Researcher: The target is a coil containing protein from unclassified Caudoviricetes. Its binding site spans a helical surface and neighbouring loops.

Target sequence: MINANISFDKAVETVEHYTTPYPKGKNKGKYPLEVSETGFTCFANNLEAIKVCASIGSMSVPSKVEKAEELLKKVDEVYK

Starting minibinder, 74 residues: SSMLAFEFPYRDKNGNTRTLAFFVPASDNVSKDEFRRIHNRAFANFLKEVALDKGAKPLQTKEEAFEEAYRRAQ

Modeller: Every structure and outcome here is computed rather than measured. The binder meets the site mainly through its second strand, its first helix and nearby loops.

Researcher: What does Ala21Lys do in the binder's second strand?

Modeller: It ranks far lower than the start. Ala21 nestles against target Ile6 and Lys10, and its backbone hydrogen-bonds to target Thr14 and Asn46. The variant has no reliable pose, but lysine is probably too long for such a close approach.

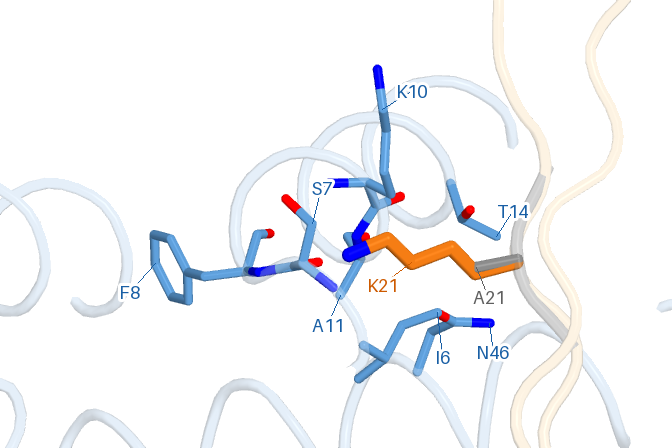
Ala21Lys overlaid on the earlier pose, with the old side chain gray, the new one orange, and target residues including Lys10, Thr14 and Asn46 blue. Dashes in these pictures mark polar contacts in a single prediction; the text counts only contacts that most of the models share.

Researcher: And Leu52Thr, in the first helix?

Modeller: That is expected to be a much weaker binder. Leu52 rests against target Tyr22, Val35 and Ser36, with a backbone hydrogen bond to target Asn27. The new complex is uncertain; shorter, more polar threonine may cover this patch poorly.

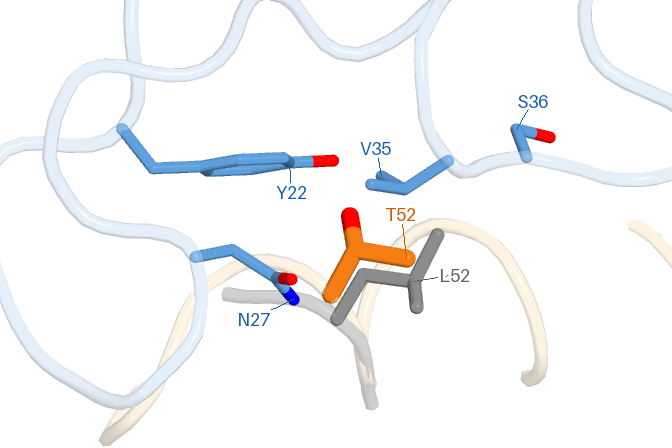
Leu52Thr overlaid on the earlier pose, beside target Tyr22, Asn27, Val35 and Ser36.

Researcher: How does Lys54Asp fare, in the loop after that helix?

Modeller: It ranks higher and becomes the parent sequence, on which further changes are made. Lysine touches only target Gly25, whereas aspartate also meets target Lys26 and hydrogen-bonds to its backbone. Binder Asn14 gains a hydrogen bond to target Lys24 too. Removing a positive charge beside this lysine-rich loop plausibly helps.

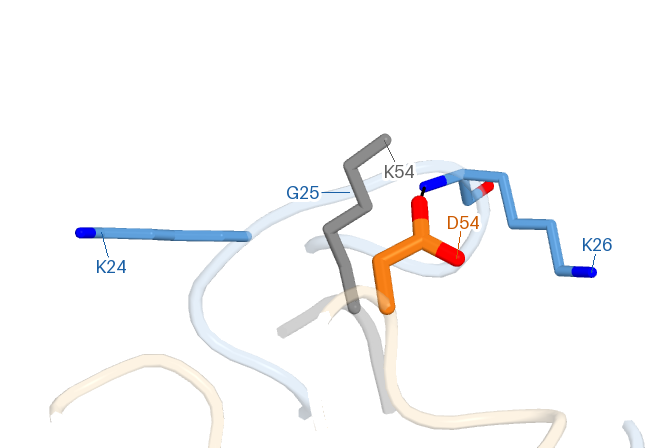
Lys54Asp beside target Lys24, Gly25 and Lys26.

Researcher: What about Glu49Pro, in the first helix?

Modeller: It ranks far lower. Glu49 hydrogen-bonds to target His17, Tyr18 and Ser36, and the variant cannot be placed with confidence. Proline lacks the carboxylate for those bonds and may also distort the helix.

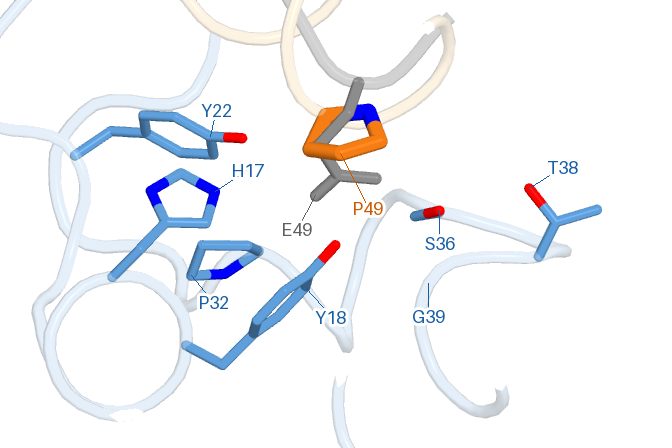
Glu49Pro with target residues including His17, Tyr18 and Ser36.

Researcher: What happens with the loop change Val30Ile?

Modeller: The ranking is essentially unchanged, so valine stays. Neither side chain keeps a lasting contact with the target.

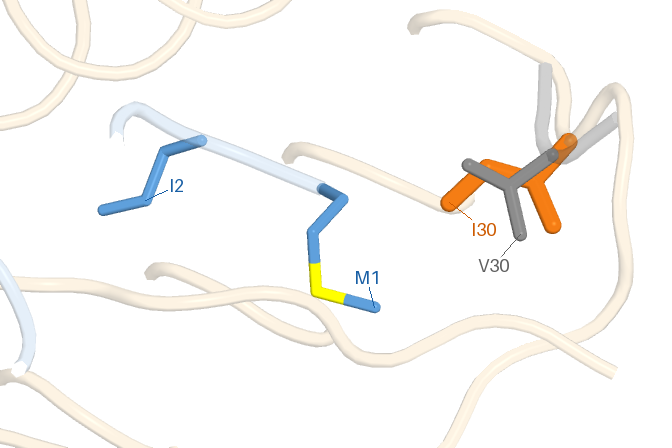
Val30Ile with target Met1 and Ile2.

Researcher: And Leu52Phe, back in the first helix?

Modeller: A much weaker binder is expected. In the parent sequence, leucine lies against target Val35 and Ser36; with phenylalanine, no dependable pose emerges. Taken with the threonine result, this suggests that the spot needs leucine's shape as well as a nonpolar surface.

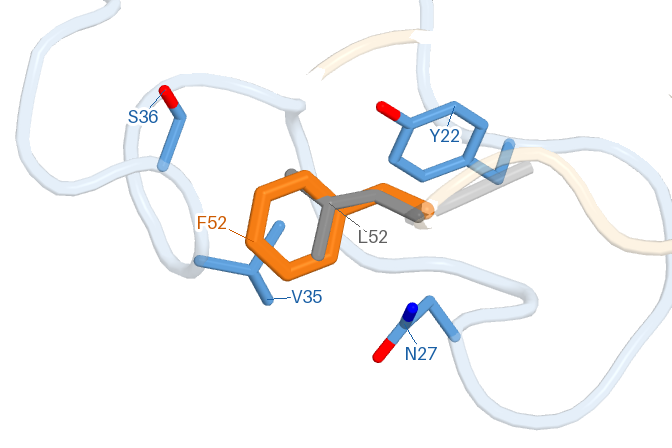
Leu52Phe beside target Tyr22, Asn27, Val35 and Ser36.

Researcher: What does Ala73Leu do in the second helix?

Modeller: It ranks about level and is not kept. Neither residue steadily engages the target, and a new contact between binder Met3 and target Ile2 brings no evident benefit.

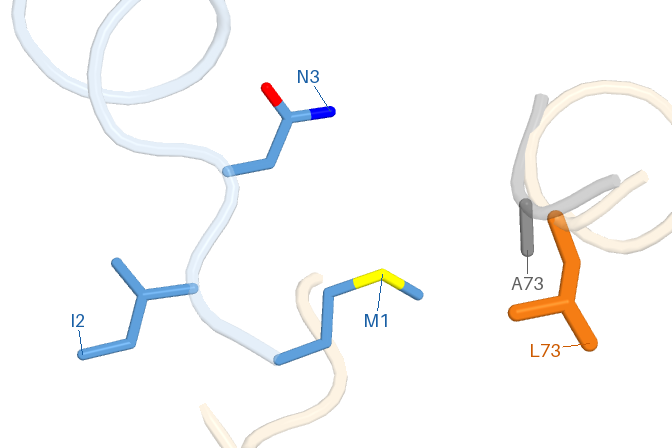
Ala73Leu with target Met1, Ile2 and Asn3.

Researcher: How about Arg18Lys, in the second strand?

Modeller: It ranks about the same, so arginine remains. Both positive side chains only graze target Glu13. Elsewhere, binder Glu49 loses its bond to target His17 and binder Asp54 lets go of target Lys26, without apparent cost.

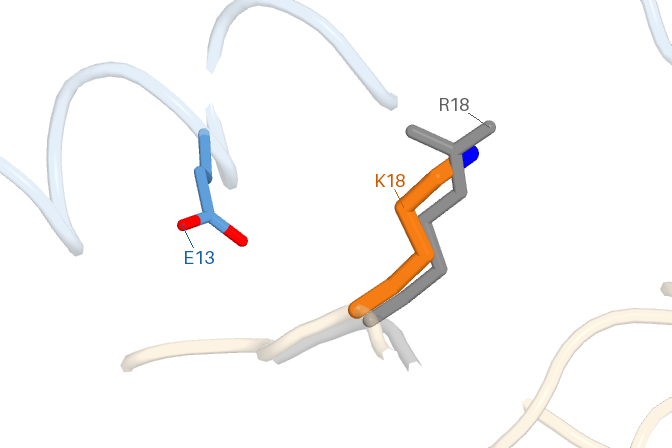
Arg18Lys near target Glu13.

Researcher: Where does the loop change Asp54Glu land?

Modeller: Level with the parent sequence, which keeps aspartate. Glutamate touches target Lys24 and Gly25 but gives up the bond to the Lys26 backbone. That bond therefore seems to matter less than avoiding a positive charge here.

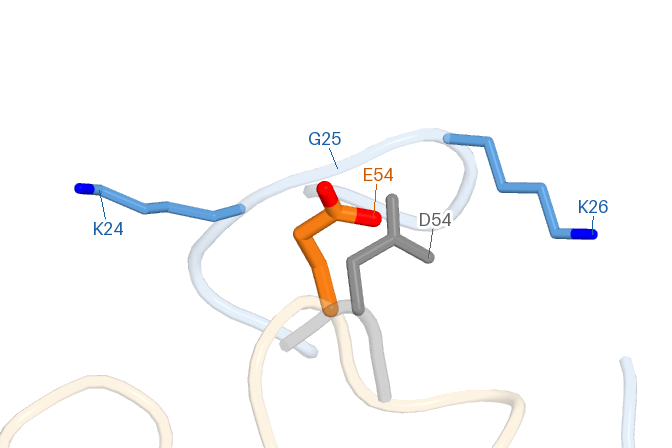
Asp54Glu beside target Lys24, Gly25 and Lys26.

Researcher: And Asn29Leu, in the loop after the second strand?

Modeller: Its rank is much the same, and it is set aside. Polar or nonpolar, this position has no persistent target contact, and the accompanying shifts elsewhere have no clear net effect.

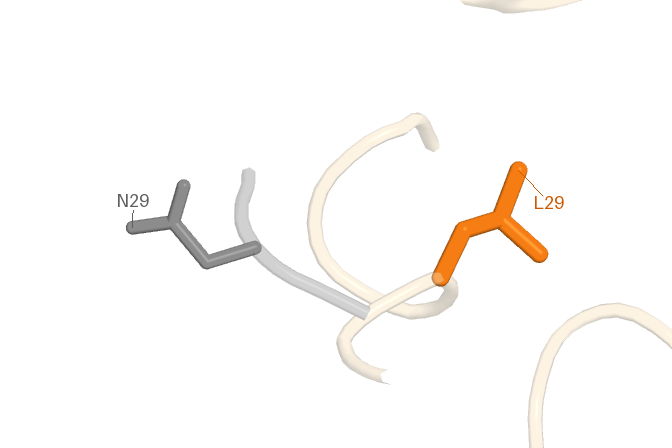
Asn29Leu with the old binder laid onto the new pose and no target residue close enough to draw.

Researcher: What comes of Phe22Tyr, in the second strand?

Modeller: It is expected to be a stronger binder and joins Lys54Asp in the parent sequence. Both rings lean on target Cys42, and the added hydroxyl shows no hydrogen bond to the target. Binder Glu49 even loses its bond to target Tyr18, so the contacts do not explain the gain.

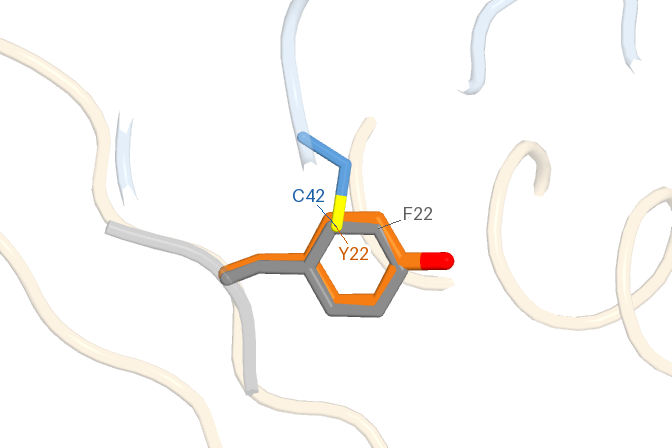
Phe22Tyr beside target Cys42.

Researcher: And next door, Phe23Asn?

Modeller: It ranks about equally, and phenylalanine is retained. The ring lies against target Ala11, Asn45, Asn46 and Ala49, while asparagine touches target Ile6 instead. Both keep the backbone hydrogen bond to target Asn45, which may be why losing the ring is tolerated.

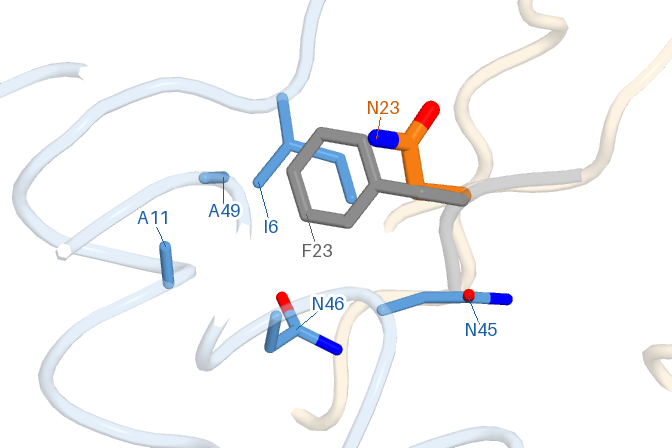
Phe23Asn among target Ile6, Ala11, Asn45, Asn46 and Ala49.

Researcher: How does the trial of Glu49Asp go, in the first helix?

Modeller: The variant ranks far lower. Glutamate hydrogen-bonds to target His17 and Ser36 and rests on Tyr18, whereas aspartate keeps only the Ser36 bond. The charge is the same but the side chain is one carbon shorter, so reach appears essential.

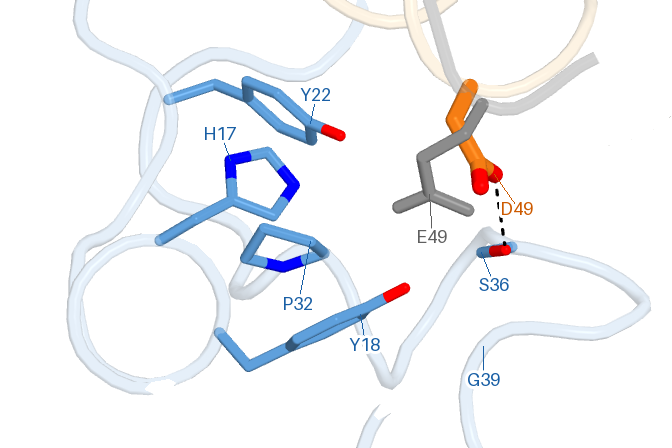
Glu49Asp with target residues including His17, Tyr18 and Ser36.

Researcher: And Glu49His at the same position?

Modeller: This too is expected to be a much weaker binder, and its placement is unresolved. Histidine can form hydrogen bonds, but its mostly neutral ring probably cannot bridge target His17 and Ser36 as glutamate does.

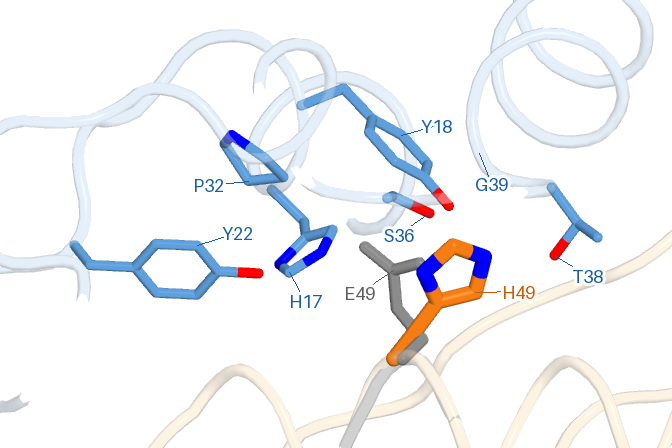
Glu49His overlaid on the earlier pose, near target His17, Tyr18 and Ser36.

Researcher: What does Leu20Ala do in the second strand?

Modeller: It ranks far lower than the parent sequence. Leucine covers target Thr14 and His17. The variant gives no trustworthy pose, but a lone methyl group would likely leave that stretch of helix poorly packed.

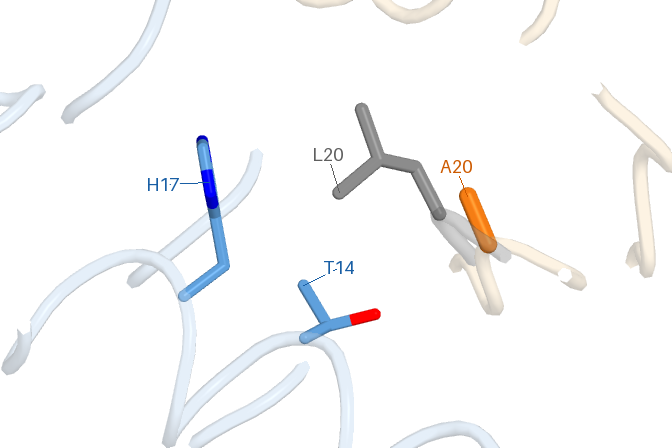
Leu20Ala beside target Thr14 and His17.

Researcher: What about Lys13Ala, in the loop between the strands?

Modeller: It ranks higher and enters the parent sequence. Lysine lies against target Pro23 and Lys24; alanine still touches Lys24 and adds a backbone hydrogen bond to it. Binder Asn14 now meets target Pro23, and the backbone of binder Ala51 bonds to target Lys26. Shedding a long, positive side chain may let this target loop settle closer.

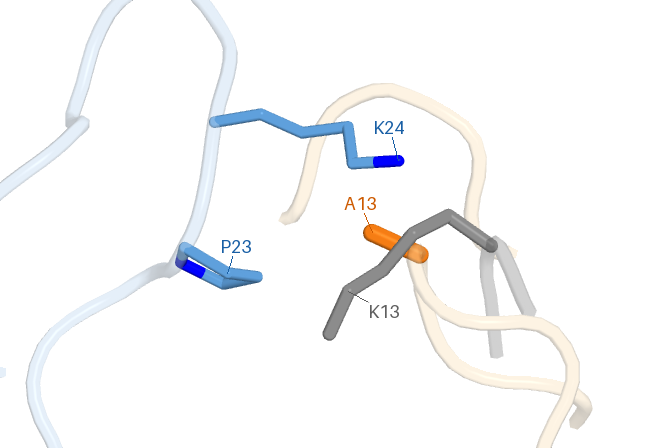
Lys13Ala beside target Pro23 and Lys24.

Researcher: And Ala51Glu, in the first helix?

Modeller: There is no real change in rank, so alanine stays. Either residue bonds to target Lys26 through its own backbone, and the added carboxylate finds no steady partner on the target.

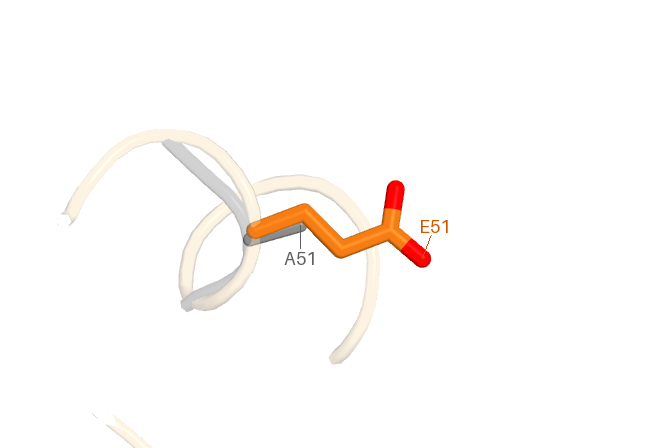
Ala51Glu, with no target residue close enough to draw.

Researcher: How does the loop change Asp54Ala compare?

Modeller: It ranks alongside the parent sequence and is not adopted. Aspartate here touches target Gly25 and holds Lys26 by a salt bridge and a bond to its backbone; alanine simply touches target Lys24. This supports the inference that the earlier gain came mostly from removing lysine.

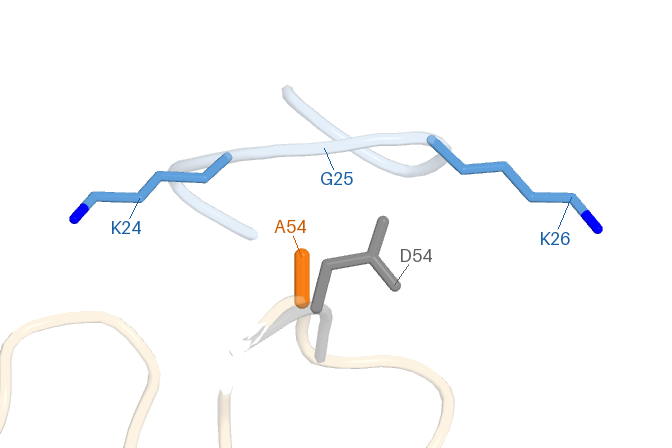
Asp54Ala beside target Lys24, Gly25 and Lys26.

Researcher: Which design ranks highest overall?

Modeller: Lys13Ala+Phe22Tyr+Lys54Asp, which is expected to be a much stronger binder than the start.

Its sequence: SSMLAFEFPYRDANGNTRTLAYFVPASDNVSKDEFRRIHNRAFANFLKEVALDDGAKPLQTKEEAFEEAYRRAQ

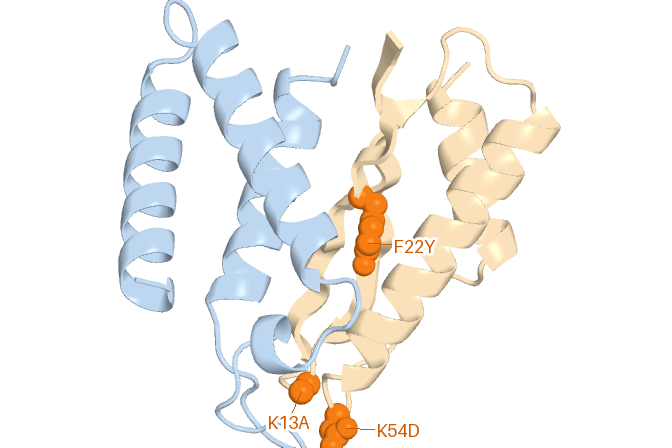
The whole final complex, with the target pale blue, the binder pale orange and the side chains changed by Lys13Ala+Phe22Tyr+Lys54Asp as orange spheres.

Researcher: So what does this target want from a binder?

Modeller: The predictions favor a strand whose backbone bonds to the target's helices, with leucine at binder position 20 against target Thr14 and His17, a small alanine at 21, and tyrosine over phenylalanine at 22 against target Cys42. On the binder's helix, they favor glutamate at 49, long enough to reach target His17 and Ser36, and leucine at 52 against target Tyr22, Val35 and Ser36.

Near the target's Lys24 and Lys26, they favor avoiding lysine: alanine suits binder position 13, and aspartate, glutamate or alanine suits 54. Binder positions 18, 23, 29, 30, 51 and 73 tolerate the changes tried without gaining from them. The largest predicted losses come from trimming Leu20, putting lysine at 21, or replacing Glu49 or Leu52, even with a side chain of similar chemistry.